# Side-chain replacements in a nanobody designed against archease

Target, archease from a Candidatus Woesearchaeota archaeon: MEKYRFFEHTADMKFQAYGKSLEEAFSNAALALTDVIVEVKEVEQIIKKEIIIESEDKKALLYDFLEKFLYFMDAEHFVISKIISLNIEKGKKFRLTANVSGNVGLDKYSFKRHVKAVTYNDMIIDEKPENVMIQVVLDL

Starting binder, a nanobody: QVQLQESGGGLVQAGGSLRLSCAASGSAISSYATTWYRQAPGKQREWVATMGKAGTTYYASSVEGRFTLSRDNAKNTVYLQMNSLKPEDTAVYYCNLWRNFQDYWGQGTQVTVSS

The two are predicted to dock like this:
């Protein structure tokens, strides 16, 4: 199954990420974001991190989740290699818990492009049974 | 422009300790992720330890439990305390400052651990 796909865009980058569940699509979106910036397949699985996020709605959850990875790269020099597990629970708020693996020292991996921000522009979360699609536009 | 200077390297017997310093000027070191690398002759550069902007620390498995990062914002310096040193820790140690997808390197400081 295709995990994600890139589309050409002038001053921005648009991708679609896919999964059989919302969790899988979120996971593949995080990998797609990382793959814009570095060659994600080269990243070693040395360090594990837990991520916990609560947001009011699914688009806010996606935004906050993807922004966390930009934060890790800038603030901690950390880049993910793999999403080990990811769970989304609905209560009063949406709660995302993820365990990820990756490494520190982005300078040892091939740099591709800088991403300034995740945007809400043209963001889509299309949830069909066994066929979830996420579309995100990144500000480069 | 941020400038940095490593110091604290030297010759030490196995089992001994050294403290490396990465001192910054021109910008606050706390606005950077700080990483120590090392390179032994004939080997590729190896990641040792990283301190994030907020103080989160990460260590390579080969040094965890023996090396400790700390930061003194008043002195604008990140330290690498190296305890229980082994001959295989012998290398040139480099400090790297990272911010906004830009890195800044020092010239390195030699650490030599004799048996």
């Amino acid at each position: 199954m295709e995990k994600y796909r890139f589309f050409e865009h002038t001053a921005d980058m648009k991708f679609q990420a896919y999964g059989k569940s919302l969790e899988e699509a979120f996971s593949n979106a995080a990998l797609a974001l990382t793959d814009v910036i570095v060659e994600v397949k080269e990243v070693e699985q040395i360090i594990k991190k837990e991520i916990i996020i609560e947001s009011e709605d699914k688009k806010a959850l996606l935004y906050d989740f993807l922004e966390k990875f930009l934060y890790f790269m800038d603030a901690e020099h950390f880049v993910i290699s793999k999403i080990i597990s990811l769970n989304i629970e609905k209560g009063k708020k949406f709660r995302l818990t993820a365990n990820v693996s990756g490494n520190v020292g982005l300078d040892k991996y091939s740099f591709k492009r800088h991403v300034k921000a995740v945007t809400y522009n043209d963001m889509i979360i299309d949830e069909k049974p066994e066929n979830v699609m996420i579309q995100v536009v990144l500000d480069l | 422009q941020v400038q940095l200077q490593e110091s604290g390297g030297g010759l030490v017997q196995a089992g001994g300790s050294l403290r490396l310093s990465c001192a910054a000027s021109g910008s606050a070191i706390s606005s950077y992720a700080t990483t120590w690398y090392r390179q032994a002759p004939g080997k590729q550069r190896e990641w040792v330890a990283t301190m994030g902007k907020a103080g989160t620390t990460y260590y390579a498995s080969s040094v965890e439990g023996r090396f400790t990062l700390s930061r003194d914002n008043a002195k604008n310096t990140v330290y690498l305390q190296m305890n229980s040193l082994k001959p295989e820790d012998t290398a040139v140690y480099y400090c790297n400052l990272w911010r906004n997808f830009q890195d800044y390197w020092g010239q390195g400081t030699q650490v030599t651990v004799s048996s």

The site comprised the target's helical residues Ile37, Tyr71 and Met73 to Glu76, strand residues around Ile47 and Lys49, and loop residues including His77, Val104 to Asp107, Phe111 and His114. The binder's CDR2 lay along Asp74 to Glu76, its CDR3 met the hydrophobic surface around Met73, and its framework reached Val104 and Asp107. Numbering is sequential along each chain, not by an antibody scheme.

All structures and outcomes here were computed, and none was tested experimentally.

## W98Y

Modeling suggested that, upon W98Y, the binder lost affinity for the target. Trp98 in CDR3 had hydrogen-bonded to the backbone of the target's Met73 and rested against His77 and Leu106. The variant could not be placed reliably, but a smaller ring with a differently positioned donor may have been unable to do both jobs. The starting design was kept.

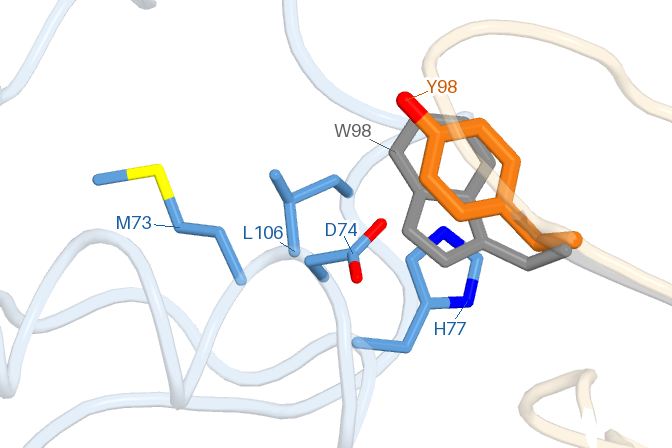
W98Y laid onto the earlier design's pose near Met73, Asp74, His77 and Leu106, with the old side chain gray, the new one orange and target residues blue. In every panel, a dashed line is a polar contact in that particular model; the text follows the consensus of the predictions, so the two can differ.

## T50Q

For T50Q, predicted binding was lower than for the starting design. Thr50 in CDR2 had touched the target's Val104, and with glutamine no dependable complex emerged. A longer polar side chain probably fitted poorly against this nonpolar neighbor. Threonine stayed.

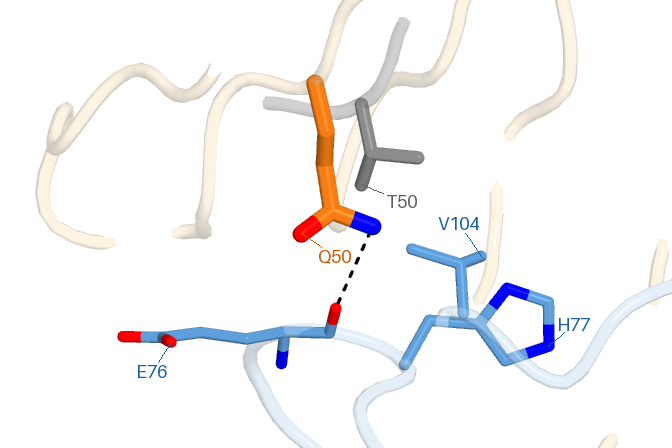
T50Q beside the target's Glu76, His77 and Val104.

## F101W

F101W was flagged as probably tighter in the model than the starting design. Phe101 in CDR3 had sat among the target's Ile37, Met73, Leu106, Phe111 and His114. Tryptophan kept these neighbors and also reached Val38, suggesting that the larger ring filled the hydrophobic patch more completely. This variant became the best design so far.

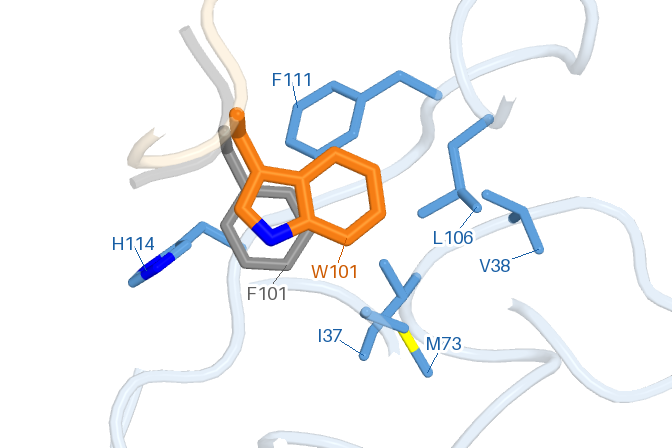
F101W among the target's Ile37, Val38, Met73, Leu106, Phe111 and His114.

## G52N and Y58E

The G52N and Y58E variant was built from the best design so far and was predicted to be much the weaker binder. In CDR2, Gly52 had grazed the target's Ala75 and Glu76, while Tyr58 had lain against Ile47, Glu76 and Val104 and hydrogen-bonded to Lys49 and Glu76. The variant's position was uncertain. Crowding at 52, or exchanging a ring for an acid near Glu76, could each have been responsible. Neither replacement was kept.

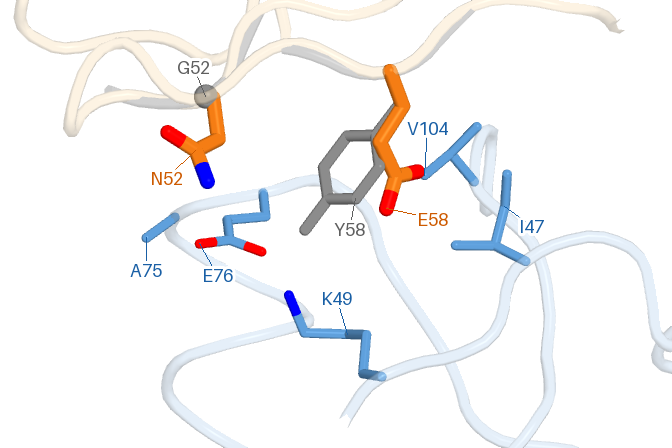
G52N and Y58E laid onto the earlier design's pose near the target's Ile47, Lys49, Ala75, Glu76 and Val104.

## A54E and D103S

A54E with D103S may have made the binder more potent at binding than the best design so far, according to the model. Ala54 in CDR2 had only brushed the target's Tyr71, whereas glutamate hydrogen-bonded to it. Position 103 in CDR3 stayed in marginal contact with the target's Asp107, but serine removed a negative charge near that acid. Either effect could have helped, and both replacements were carried forward.

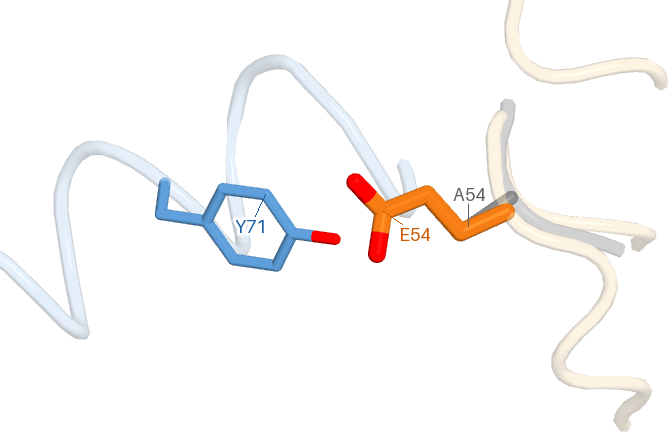
A54E beside the target's Tyr71.

## T56D

Upon T56D, the binder was predicted to lose a great deal of affinity. Thr56 in CDR2 had leaned on the target's Glu76 and hydrogen-bonded to it. The aspartate variant had no trustworthy placement, plausibly because it brought two carboxylates together. It was discarded.

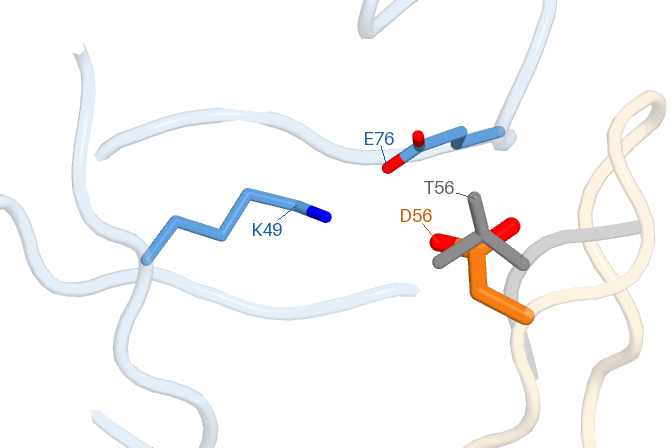
T56D near the target's Lys49 and Glu76.

## T56V

For T56V, computed binding held steady against the best design so far. Valine, similar to threonine in shape, kept the contact with the target's Glu76 but lost the hydrogen bond. That bond therefore seemed dispensable, and charge the likelier problem with aspartate. Thr56 was retained.

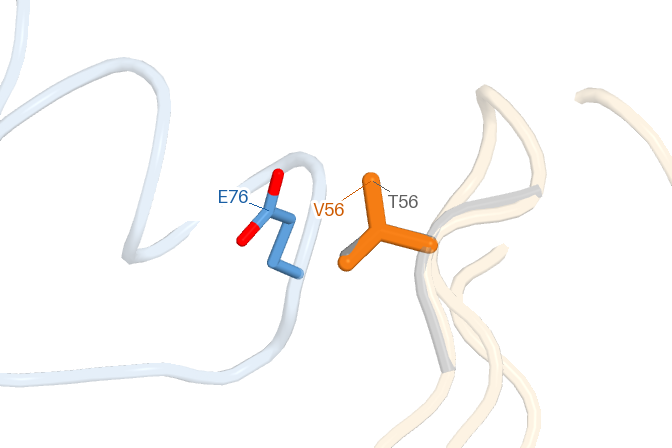
T56V beside the target's Glu76.

## N100V and W101Y

N100V with W101Y was flagged as probably far looser in the model than the best design so far. The backbone at binder position 100 still hydrogen-bonded to the target's Asp74. Tyr101 kept Ile37, Met73, Phe111 and His114 but lost Val38 and Leu106, while the binder's Tyr37 gained hydrogen bonds to the target backbone at Gly105 and Leu106. A smaller, more polar ring may have suited the patch less well, although valine's share was unknown. Both were dropped.

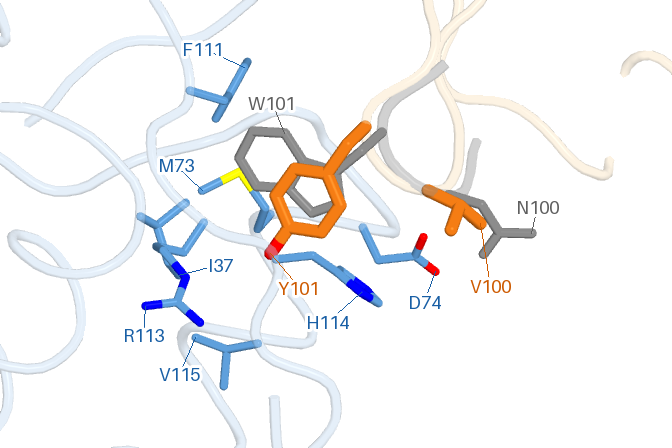
N100V and W101Y near the target's Ile37, Met73, Asp74, Phe111, Arg113, His114 and Val115.

## T50G and W101Y

The T50G and W101Y variant was expected to bind far more weakly than the best design so far. No reliable complex was obtained. Glycine removed the side chain that had met the target's Val104, and tyrosine again shrank the ring in the hydrophobic patch. Tyr101 had now appeared in two large losses, but never alone, so its role remained unproven. Neither replacement was kept.

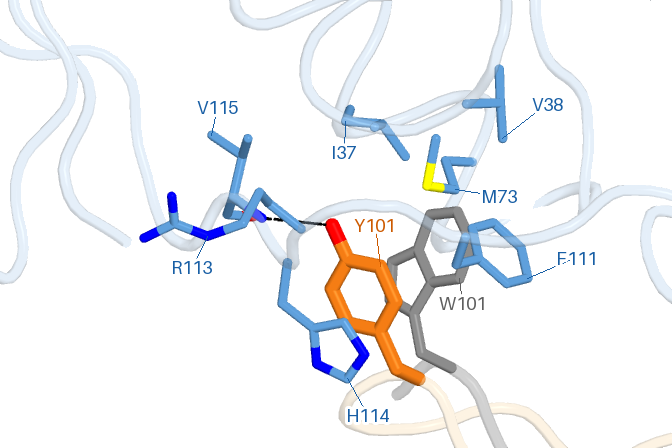
W101Y near the target's Ile37, Val38, Met73, Phe111, Arg113, His114 and Val115.

## K53S and Y58F

K53S with Y58F may have rendered the binder less potent than the best design so far, by prediction. Ser53 in CDR2 kept the backbone hydrogen bond to the target's Ala75, but lost lysine's packing there and its salt bridge with Asp74. Phe58 preserved the ring contacts without the hydrogen bonds to the target's Lys49 and Glu76. Elsewhere, the binder's Arg45 lost its salt bridge with Asp107, and Trp101 gained a hydrogen bond to His114. The lost polar contacts probably mattered, but could not be ranked. The pair was set aside.

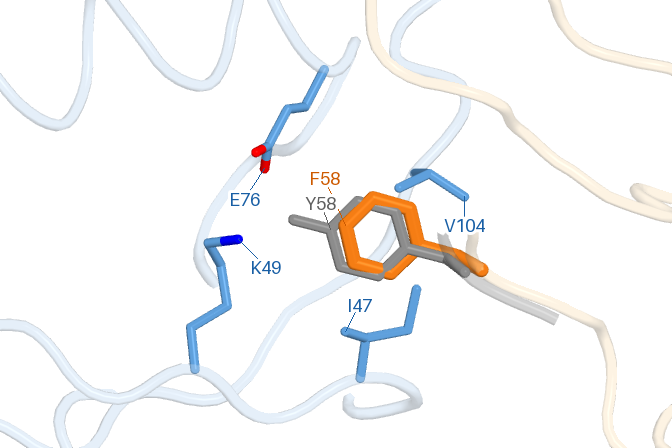
Y58F beside the target's Ile47, Lys49, Glu76 and Val104.

## Y58D

Modeling indicated that Y58D cost the binder affinity. Aspartate formed a salt bridge with the target's Lys49, but sat close to the like-charged Glu76 and gave up tyrosine's packing on Ile47, Glu76 and Val104. The new ion pair apparently could not repay those costs. Tyr58 stayed.

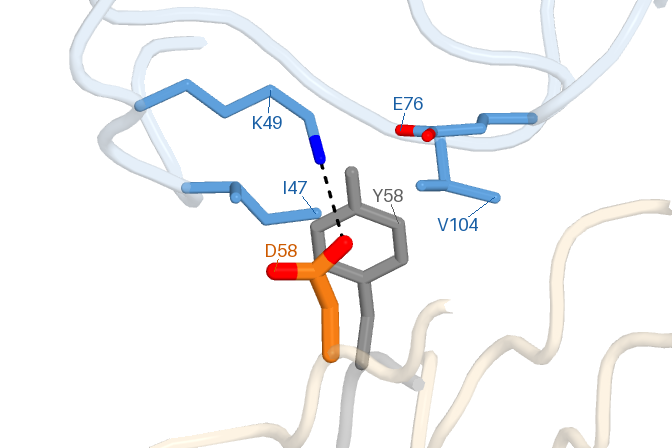
Y58D beside the target's Ile47, Lys49, Glu76 and Val104.

## E54R

For E54R, predicted binding was far lower than for the best design so far. Arginine lay against the target's Tyr71 in place of glutamate's hydrogen bond. The charge reversal or added bulk may have contributed, but the contacts did not explain so large a loss. Glu54 was retained.

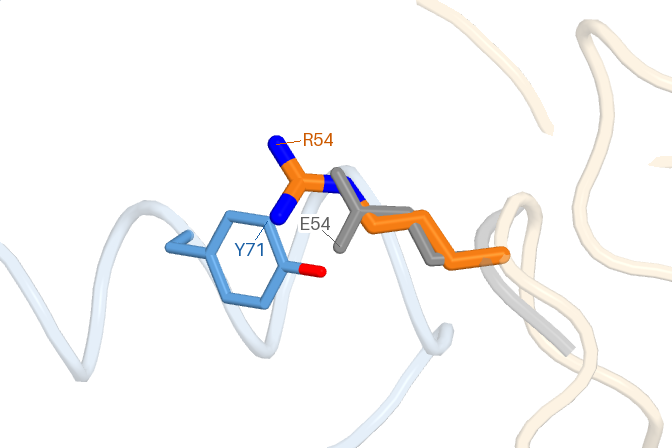
E54R beside the target's Tyr71.

## A33V

A33V was flagged as probably tighter in the model than the best design so far. Ala33 in CDR1 had contacted the target's Glu76, and valine extended this to Ala75 and His77, apparently filling spare room. The binder's Lys53 also gained packing and a hydrogen bond to the backbone of the target's Asp74, while Asn100 lost its own bond to that residue. The replacement was carried forward.

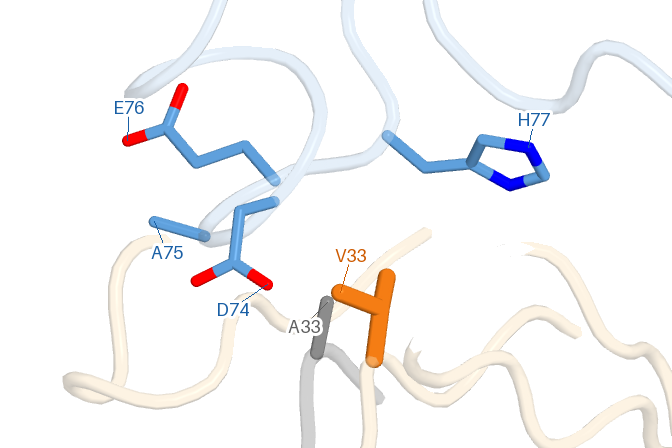
A33V near the target's Asp74, Ala75, Glu76 and His77.

## Y58L

The Y58L variant, built on the design now carrying Val33, was predicted to be much the weaker binder. Leucine only skimmed the target's Lys49 and Val104, losing tyrosine's packing and hydrogen bonds. The binder's Tyr37 also let go of Gly105 and Asp107, although its Trp47 gained contact with Ile47, and Trp98 and Trp101 with Leu106. Hydrophobicity alone seemed insufficient without tyrosine's reach and hydroxyl. Leucine was not adopted.

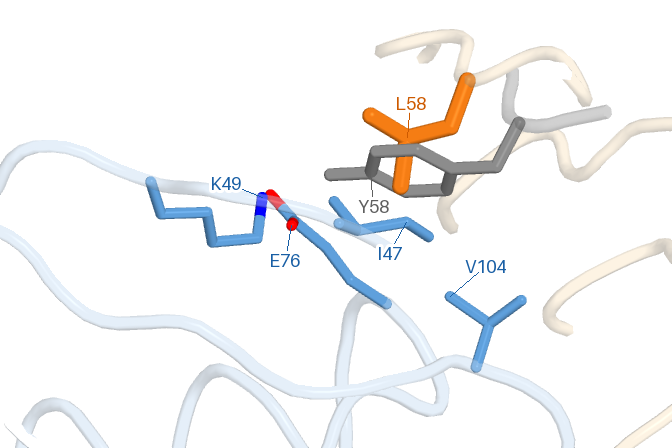
Y58L beside the target's Ile47, Lys49, Glu76 and Val104.

## Y58T and W98P

Y58T with W98P may have left the binder far less potent than the best design so far, the model suggested. No convincing arrangement was found. Threonine was probably too short to span the target's Ile47, Lys49 and Glu76. Proline removed the ring lying on the target's Met73 and His77 and may have distorted CDR3. Their effects could not be separated, and both were dropped.

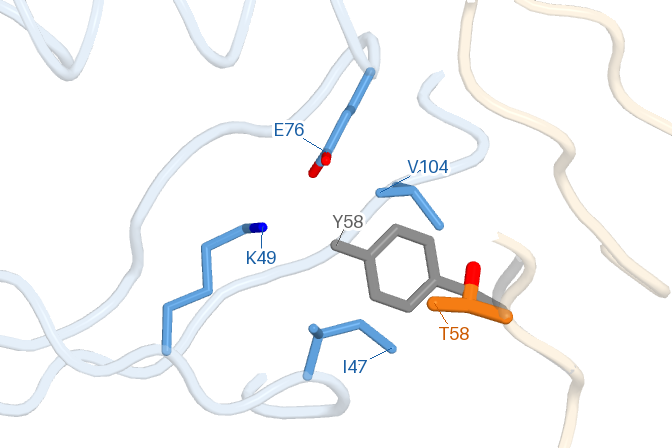
Y58T laid onto the earlier design's pose near the target's Ile47, Lys49, Glu76 and Val104.

## G52Y

Upon G52Y, the modeled binder lost much of its affinity. Gly52 had passed just by the target's Ala75 and Glu76, and the tyrosine variant could not be positioned with confidence. The light contact may have reflected a gap too narrow for a large side chain, or the loop may have needed glycine's flexibility. Glycine stayed.

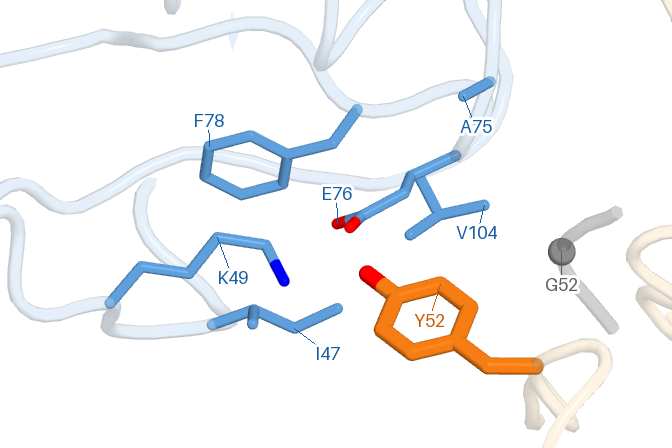
G52Y near the target's Ile47, Lys49, Ala75, Glu76, Phe78 and Val104.

## K53G

For K53G, computed binding was far lower than for the best design so far. As with serine, the backbone hydrogen bond to the target's Ala75 survived, but the salt bridge and all other contacts with Asp74 disappeared. The binder's Tyr37 and Trp47 also lost contacts around the target's Gly105, while Trp101 gained some with Leu106 and His114. The lysine side chain appeared to anchor CDR2, and it was kept.

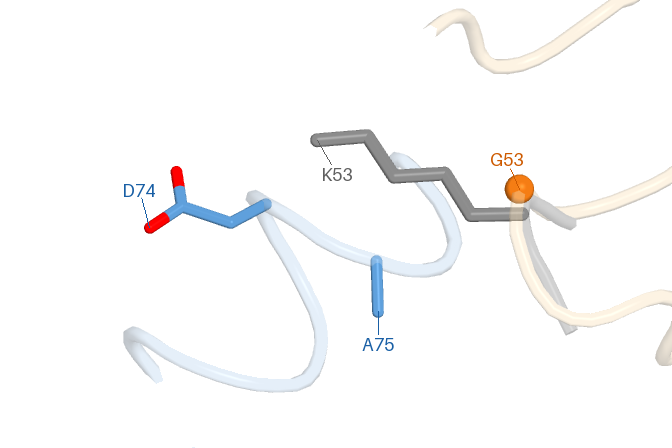
K53G beside the target's Asp74 and Ala75.

## G52K and W98F

G52K with W98F was flagged as probably far looser in the model than the best design so far. The variant had no credible placement. Lysine added bulk beside the target's Ala75 and Glu76, and phenylalanine offered less surface to Met73 and His77. Both echoed earlier losses at these positions, though neither was isolated here. They were discarded.

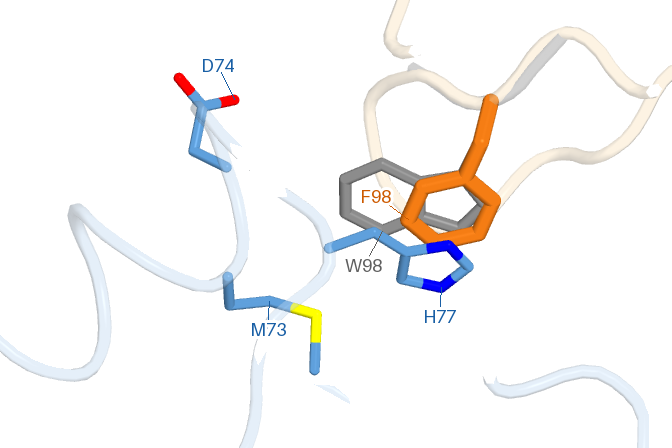
W98F laid onto the earlier design's pose near the target's Met73, Asp74 and His77.

## The best design

The best design overall carried A33V, A54E, F101W and D103S. It was predicted to bind far better than the starting design, with a confidently modeled interface.

Final binder: QVQLQESGGGLVQAGGSLRLSCAASGSAISSYVTTWYRQAPGKQREWVATMGKEGTTYYASSVEGRFTLSRDNAKNTVYLQMNSLKPEDTAVYYCNLWRNWQSYWGQGTQVTVSS

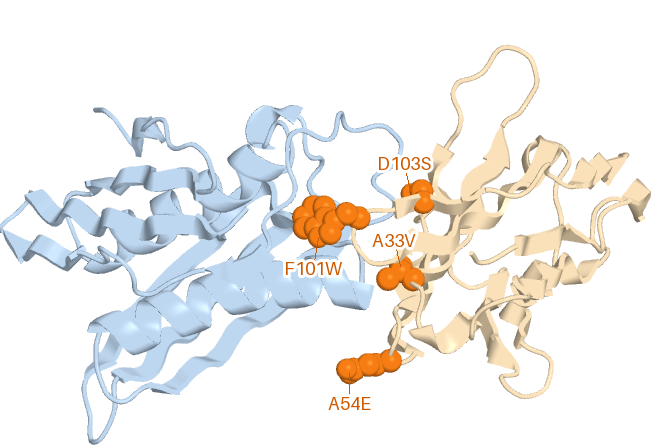
The whole final complex, with the target pale blue, the binder pale orange and side chains that differ from the start as orange spheres.

## What this target wants from a binder

The predictions favored large aromatic side chains at three binder positions. Trp101 covered the target's Ile37, Met73, Phe111, His114 and Val115, and Trp98 lay on Met73 and His77. Tyr58 combined packing on Ile47 and Val104 with hydrogen bonds to Lys49 and Glu76.

Around the target's Asp74 to His77, they favored a long, positive Lys53 paired with Asp74, a compact hydrophobic Val33, and glycine at 52. Threonine suited position 50, and threonine or valine served equally at 56. Glu54, bonded to the target's Tyr71, and a neutral Ser103 near its Asp107 were favored as a pair. The framework's Tyr37, Arg45, Trp47 and Trp105 met the target's Val104 to Asp107 loop, but were never varied.

The predictions argued against acids at binder positions 56 and 58 near the target's Glu76, bulk at 52, glutamine at 50 and arginine at 54. They also disfavored trading Lys53, Tyr58 or Trp98 for smaller side chains.